Q: The target is a Cupin 2 conserved barrel domain-containing protein from Nocardia: MNEWPDWITQLPQITPTFPAQGYLLAGDHGQLVFWQFRAETVVPTHQHGPQIGIVVAGHIELRTDTDTTRTLAAGEMFTLADQQPHAATVAANTLVLEVFADADRYRPTETAGRP

The starting antibody Fv, numbered sequentially along each chain, is: VH: EVQLVESGGGLVQPGGSLRLSCAASGFTISKYKMNWVRQAPGKGLEWVGEILSSDGKVTTHYAESVKGRFTISRDDSKNSLYLQMNSLKTEDTAVYYCARLPDFDPNGFSFNYDDAPWGQGTTVTVSS VL: DIVMTQTPLSLSVTPGQPASISCKSSQSFSSKSAKRLINWVLQKPGQSPQRLIYELSKLDSGVPDRFSGSGSGTDFTLKISRVEAEDVGVYYCMQTVWFPTFGQGTKLEIK

Here is the predicted structure of the unmutated complex.
């Protein structure tokens, strides 16, 4: 099983609508999100500020408006321009690191019902 | 009550221009991805394009058949969506609908399936 | 672009009989999240389109429970267990996984 180290899994979490776990390292100049995909997942078409992404383990199929579909394996990087539309199919047991220029791309999930 | 009302359709010659409007009520248009969809006489539905806000920026995307000729815009103060159609062709003849289609939240945190309204449509005829 | 292909394109049904409409996509949607972006739209005669089924199988408000949606991979199905006169119209499948695309439509008529 591909897993992030404990100090990453202790970061603030984000809970997207797709079935994945995200761990957020945010700063004044951008954000890093450490994604854990346990099951095959489709991330439908969306867009945001500029980013890079790195497949750390597993693989993805990335679709953009300028490319039909790219398969990216562990160690491979992609870049997305400002507001470039994209979608992805992420294989089960995949780790992805995303780096966003926008410091507001994600916010930590509020822990409802926990004192 | 969530509602969309299109207007501005009419008869225009090939090469001409026309501007369609879509007034939204019951929801704030800038919070959603909004779509134009068209239907040629006796034909099926064809997506034309979309407009959304992401990271405080307004972006648009278009079907290949209209790219470079059509421009989608919106006026948030009037809660209205627009379709500017230039260099019109006879194959652009259709009923034009504005619609809020099922979609991913622009910020990537939730699906927006509460309602999916369509307008009543406005007819554009491009003919010599 | 993702192509959605419907069969049949026309369907004539005796009232009270079942009907089934097939929609095939040019790309596979095997994950639970992808299926939530498969929808059905109905356009009744003389009316604008309206949502019928969303998230693959959820009925929109006011849609009778004789309608159902299902599918996986590239194959998606709309079923009507007992067709009634009010069901006439054109049925479109639609995906929003990428830029939206519709099937060609299936015209349902009463025999």
């Amino acid at each position: 099983m591909n897993e992030w180290p404990d100090w990453i899994t202790q970061l603030p979490q984000i809970t997207p609508t797709f079935p994945a776990q995200g761990y957020l390292l945010a700063g004044d100049h951008g954000q890093l999100v450490f994604w854990q995909f346990r099951a095959e997942t489709v991330v439908p078409t969306h867009q945001h500020g500029p980013q890079i992404g790195i497949v750390v383990a597993g693989h993805i199929e990335l679709r953009t408006d300028t490319d039909t579909t790219r398969t990216l394996a562990a160690g491979e990087m992609f870049t997305l321009a400002d507001q470039q539309p994209h979608a992805a199919t992420v294989a089960a047991n995949t780790l992805v690191l995303e780096v966003f220029a926008d410091a507001d791309r994600y916010r930590p999930t509020e822990t409802a019902g926990r004192p | 009550e969530v509602q969309l009302v299109e207007s501005g359709g009419g008869l225009v010659q090939p090469g001409g221009s026309l501007r369609l409007s879509c007034a939204a009520s019951g929801f704030t248009i800038s919070k959603y991805k909004m779509n134009w969809v068209r239907q040629a006489p006796g034909k099926g539905l064809e997506w034309v394009g979309e407009i959304l806000s992401s990271d405080g920026k307004v972006t648009t995307h278009y079907a290949e058949s209209v790219k470079g000729r059509f421009t989608i815009s919106r006026d948030d103060s009037k809660n209205s969506l627009y379709l500017q159609m230039n260099s019109l062709k006879t194959e652009d003849t259709a009923v034009y609908y504005c619609a809020r289609l099922p979609d991913f939240d622009p910020n990537g945190f939730s699906f927006n399936y509460d309602d999916a309204p369509w307008g009543q449509g406005t007819t554009v005829t491009v003919s010599s | 672009d993702i192509v959605m292909t419907q069969t049949p394109l026309s369907l004539s049904v005796t009232p009270g009989q079942p009907a089934s409409i097939s929609c095939k996509s040019s790309q596979s949607f095997s994950s639970k999240s992808a299926k939530r972006l498969i929808n059905w739209v109905l356009q009744k005669p003389g009316q604008s389109p309206q949502r019928l089924i969303y998230e693959l199988s959820k009925l929109d408000s006011g849609v009778p429970d004789r309608f159902s949606g299902s599918g996986s991979g590239t194959d998606f199905t709309l079923k009507i267990s007992r067709v009634e006169a009010e069901d006439v119209g054109v049925y479109y499948c639609m995906q929003t996984v990428w830029f939206p695309t519709f099937g060609q439509g299936t015209k349902l008529e009463i025999k």

A: All structures and outcomes here are computed, and none has been confirmed by experiment.

Q: Light R36, in CDR-L1, only grazes target T17. What does R36Y do?

A: It underperforms the starting design in silico and has no reliable pose. So faint a contact does not explain the loss.

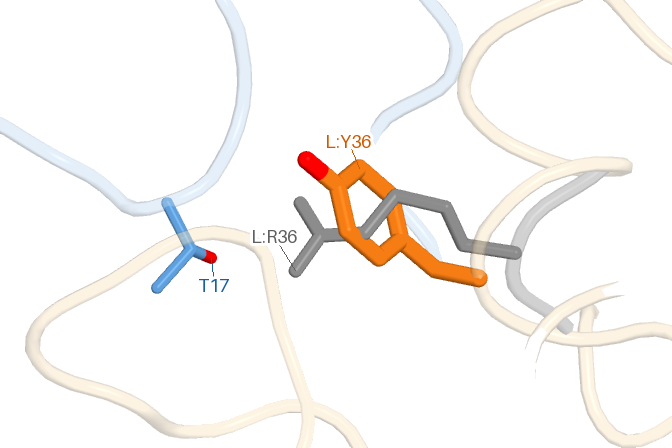
Light R36Y, overlaid on the earlier pose near target T17, with the old side chain gray, the new one orange and the target blue. These views use one predicted model apiece and draw its polar contacts as dashes; only those that persist from model to model count as bonds in the text.

Q: Heavy F104, in CDR-H3, rests against target T17, P44 and H46. What about F104Y?

A: It is predicted to bind worse, and its placement is uncertain. The added hydroxyl may lack room or a polar partner.

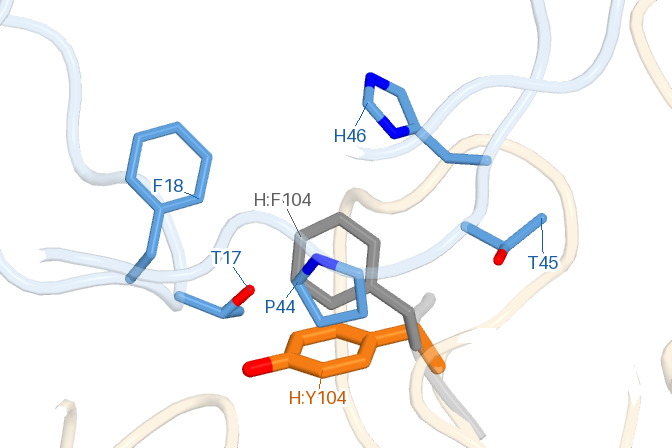
Heavy F104Y among target T17, F18, P44, T45 and H46.

Q: Heavy K57, in CDR-H2, forms a salt bridge with target D82. How does K57R fare?

A: It underperforms in silico, with no dependable pose. Arginine keeps the positive charge, so its larger, flatter tip may be the difficulty.

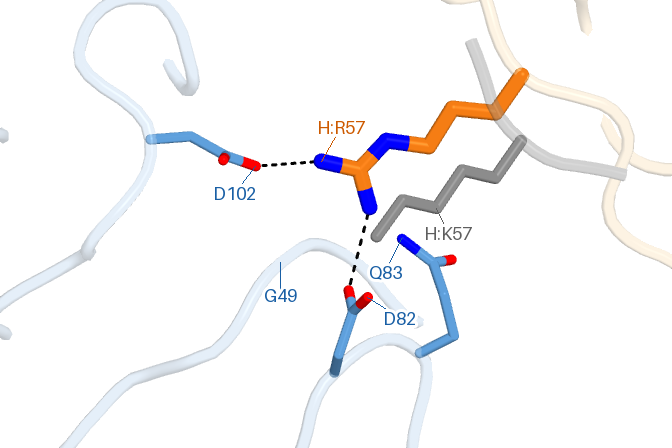
Heavy K57R near target G49, D82, Q83 and D102.

Q: Light S31, in CDR-L1, touches target T41 and hydrogen-bonds to the backbone of target V42. And S31D?

A: Predicted binding is worse and the pose is unresolved, so the start remains the working design. Aspartate cannot donate a hydrogen bond as serine does, and nearby target E40 may repel it.

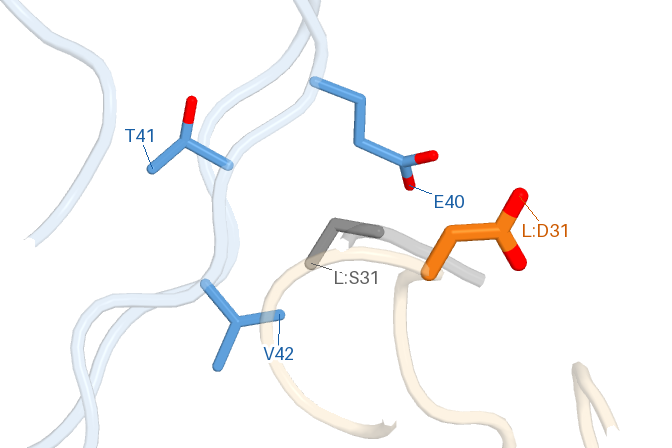
Light S31D, overlaid on the earlier pose beside target E40, T41 and V42.

Q: Heavy F109, in CDR-H3, leans on target Y106. What happens with F109L?

A: It outperforms the start by a wide margin in silico and becomes the working design. Leucine nestles among target P16, F18, W35 and Y106, while its backbone hydrogen-bonds with target T17. The smaller, branched side chain probably fits this hydrophobic pocket better, letting the loop settle close.

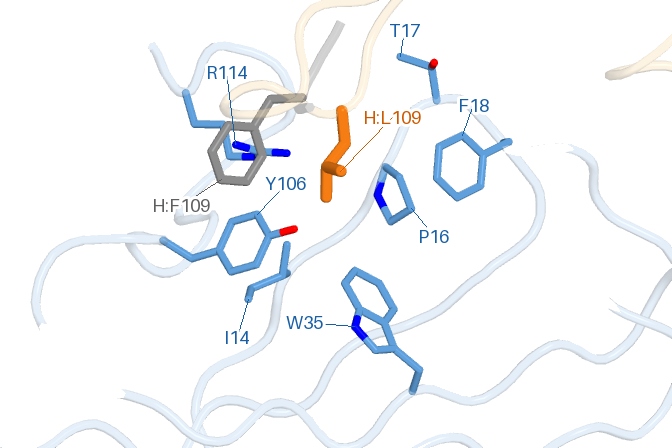
Heavy F109L with target P16, T17, F18, W35 and Y106.

Q: Light W98, in CDR-L3, lies against target T45, R63, T64, D65, P85, H86 and A87. What comes of W98F?

A: It is predicted to bind far worse, and no trustworthy pose emerges. Phenylalanine is still aromatic, but probably cannot cover the surface that tryptophan's double ring spans.

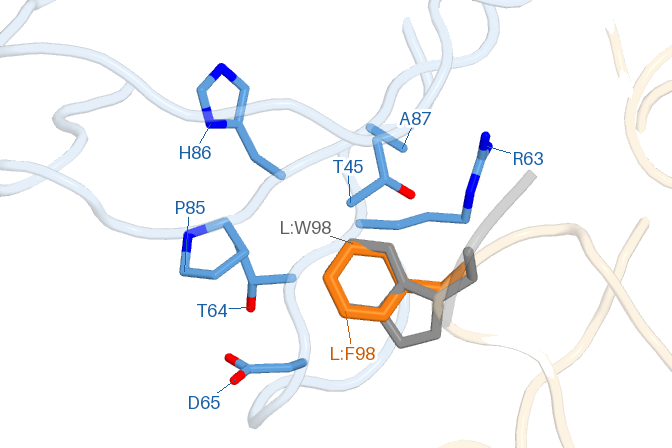
Light W98F beside target T45, R63 to D65 and P85 to A87.

Q: Light V97, also in CDR-L3, shares a backbone-to-backbone hydrogen bond with target T45. What about V97F?

A: It is predicted to bind better and is carried forward. Phenylalanine keeps that bond and adds packing against target V42, A87 and A88. The extra nonpolar contact seems to outweigh the loss of light S33's hydrogen bond to the target V42 backbone.

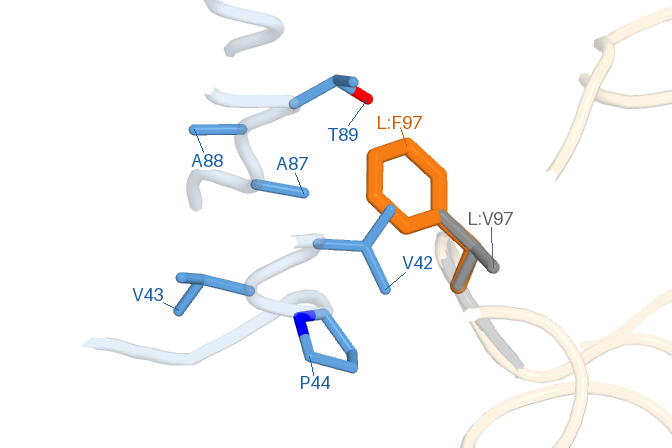
Light V97F with target V42 to P44 and A87 to T89.

Q: Heavy L52, in CDR-H2, contacts target Q47, and light F99, in CDR-L3, contacts target P85. How does heavy L52W + light F99L compare?

A: It falls far short of the working design in silico. Tryptophan reaches target H46 as well as Q47, but leucine leaves target P85 and merely brushes T45. Heavy S54 and D55 lose their hydrogen bonds to target Q83. These losses may outweigh gains such as a salt bridge from light D1 to target R63, though neither edit can be blamed alone.

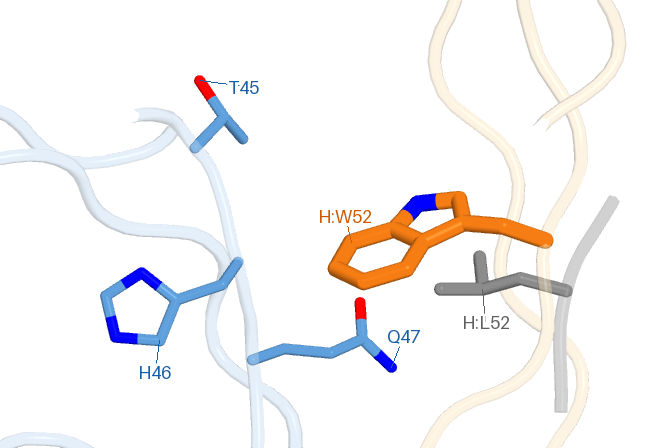
Heavy L52W near target T45, H46 and Q47.

Q: Take heavy K57L + light W98T, replacing the lysine paired with target D82 and the tryptophan spread across target T45, R63 to D65 and P85 to A87. What follows?

A: Much worse predicted binding, without a reliable pose. Losing the charge and losing the broad ring could both contribute.

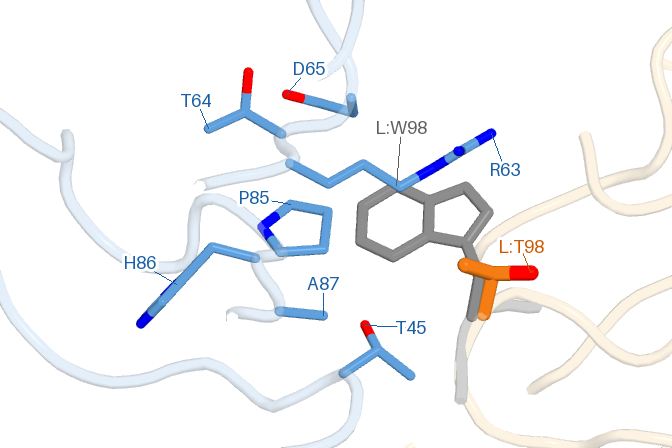
Light W98T, overlaid on the earlier pose beside target T45, R63 to D65 and P85 to A87.

Q: Heavy F111, in CDR-H3, sits on target P44, while light S33, in CDR-L1, now just skims target E40 and V42. What does heavy F111Y + light S33T do?

A: It outperforms the working design in silico, and both edits stay. Tyrosine contacts target F18 and P44 and hydrogen-bonds to the target V42 backbone, while threonine fits against target E40 and V42. Light S30 gains a hydrogen bond to target E40, though light F97 loses target P44. The added hydroxyl and methyl plausibly tighten this region, but their contributions cannot be separated.

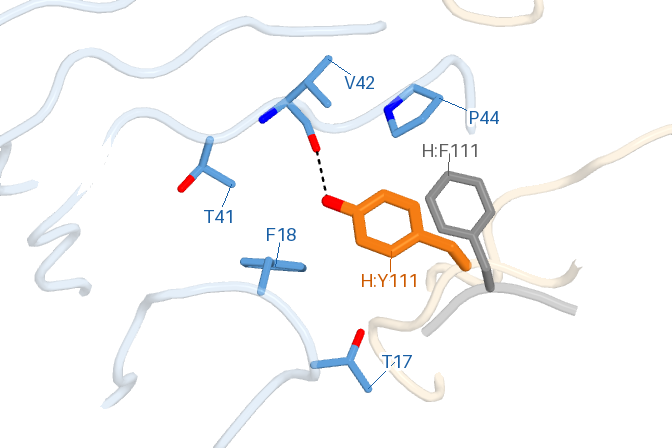
Heavy F111Y with target T17, F18, T41, V42 and P44.

Q: Heavy Y113, in CDR-H3, has no consistent contact with the target. How does Y113N turn out?

A: It is predicted to bind far worse. Asparagine makes no lasting contact either, yet heavy L109 loses its packing against target F18 and W35. The tyrosine may support the loop shape that seats that leucine.

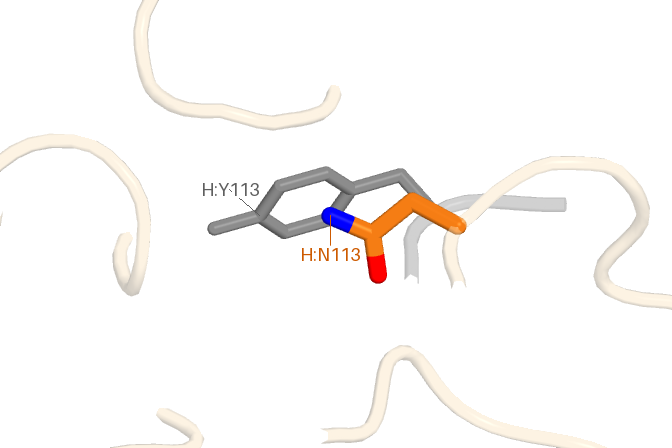
Heavy Y113N, with no target residue close enough to be drawn.

Q: Heavy K57 now only grazes target D82 and Q83, and light L37, in CDR-L1, presses on target V42 and P44. What about heavy K57T + light L37I?

A: The pair greatly underperforms in silico and cannot be placed with confidence. Both new side chains branch next to the backbone, which might disturb their loops, but the cause is unresolved.

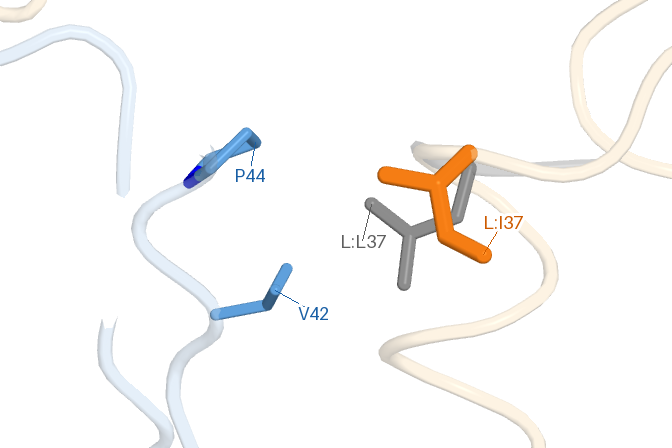
Light L37I beside target V42 and P44.

Q: Heavy N107, in CDR-H3, hydrogen-bonds to target R105, and light T96, in CDR-L3, scarcely reaches target P44. And heavy N107Q + light T96I?

A: Predicted binding is much worse. Glutamine loses the bond and only brushes target R105 and Y106, while isoleucine stays marginal at target P44. Heavy S110 also loses contact with target T17, and heavy Y111 with target F18. Either edit might have shifted CDR-H3.

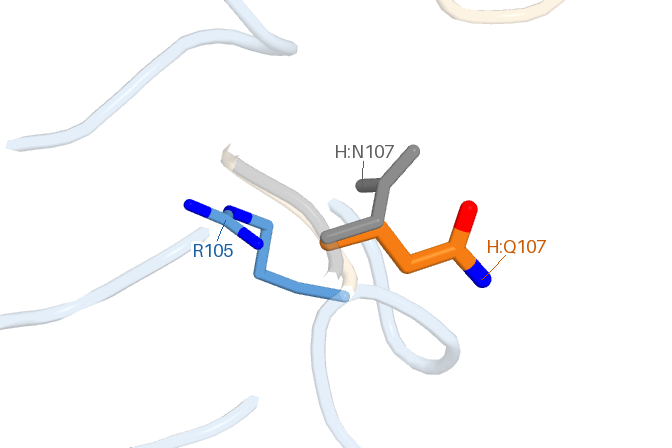
Heavy N107Q near target R105.

Q: What about light W98T alone, at the contact with target T45, R63 to D65 and P85 to A87?

A: It underperforms heavily in silico, with no dependable pose, even with heavy K57 intact. Together with light W98F, this suggests the site needs tryptophan's full breadth.

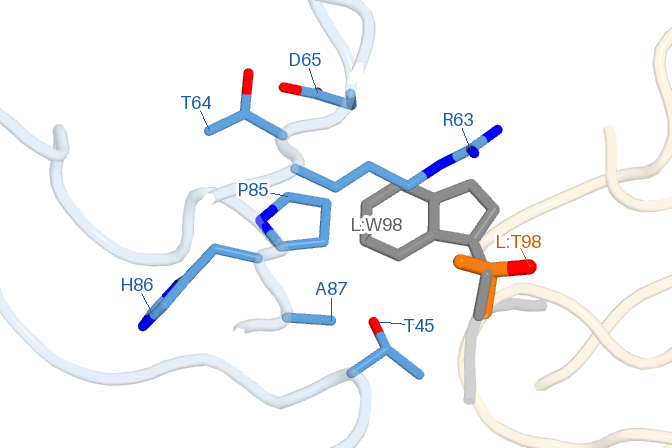
Light W98T, overlaid on the earlier pose near target T45, R63 to D65 and P85 to A87.

Q: Light L37 touches target V42 and P44. Light F97 covers target V42, A87 and A88 and bonds to the target T45 backbone. How does light L37N + F97L fare?

A: It is predicted to bind far worse. Asparagine retains only target P44. Leucine keeps target V42 and the backbone bond but gives up target A87 and A88. Reduced nonpolar packing at either position could account for the drop.

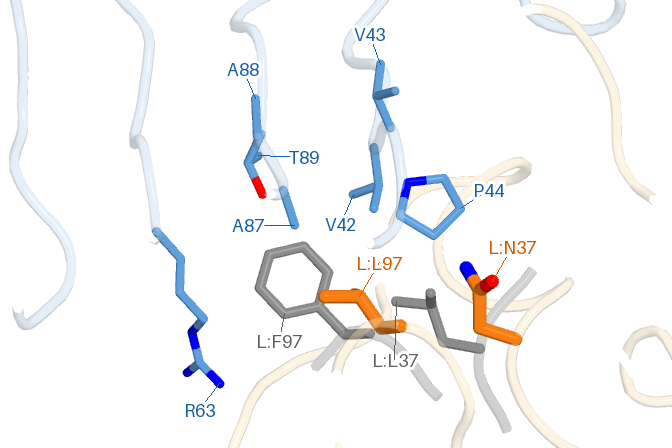
Light L37N + F97L with target V42 to P44, R63 and A87 to T89.

Q: Heavy L109 sits among target P16, F18, W35 and Y106 and bonds to target T17, while light L37 meets target V42 and P44. What does heavy L109R + light L37Y give?

A: It underperforms by a large margin in silico, and its pose is uncertain. Arginine would bring charge into a hydrophobic pocket and tyrosine might crowd its neighbours, so either could be responsible.

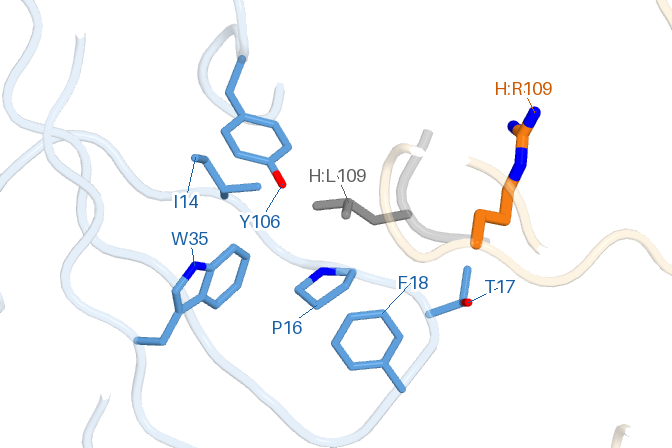
Heavy L109R, overlaid on the earlier pose among target I14, P16, T17, F18, W35 and Y106.

Q: Which design is best overall?

A: The one with heavy F109L + F111Y and light S33T + V97F. Its interface is confidently modelled, and it is predicted to bind far better than the start.

Its sequence is: VH: EVQLVESGGGLVQPGGSLRLSCAASGFTISKYKMNWVRQAPGKGLEWVGEILSSDGKVTTHYAESVKGRFTISRDDSKNSLYLQMNSLKTEDTAVYYCARLPDFDPNGLSYNYDDAPWGQGTTVTVSS VL: DIVMTQTPLSLSVTPGQPASISCKSSQSFSSKTAKRLINWVLQKPGQSPQRLIYELSKLDSGVPDRFSGSGSGTDFTLKISRVEAEDVGVYYCMQTFWFPTFGQGTKLEIK

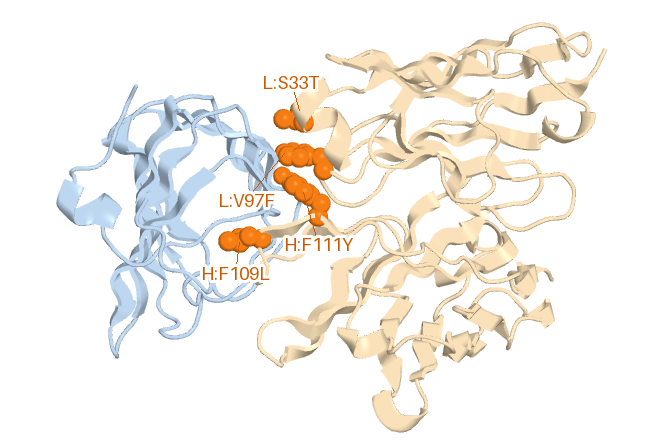
The final complex, with the target pale blue, the binder pale orange and the side chains changed from the start as orange spheres.

Q: What does this target want from a binder?

A: The predictions favor closely fitted nonpolar side chains, supported by hydrogen bonds to the target's backbone. The clearest preferences are leucine at heavy 109 for the pocket around target F18 and W35, phenylalanine at light 97 over target V42, A87 and A88, and tryptophan at light 98. Heavy 104 does better with phenylalanine than tyrosine, whereas tyrosine at heavy 111 is favored together with threonine at light 33.

Paired edits suggest, less directly, keeping light L37 on target V42 and P44, light F99 on target P85, heavy N107 bonded to target R105, and the CDR-H2 hydrogen bonds to target Q83. The predictions argue against shrinking light W98 or putting an acid at light 31, and possibly against charge at heavy 109. They also favor retaining heavy K57, heavy Y113 and light R36, since little contact with the target does not make a residue safe to replace.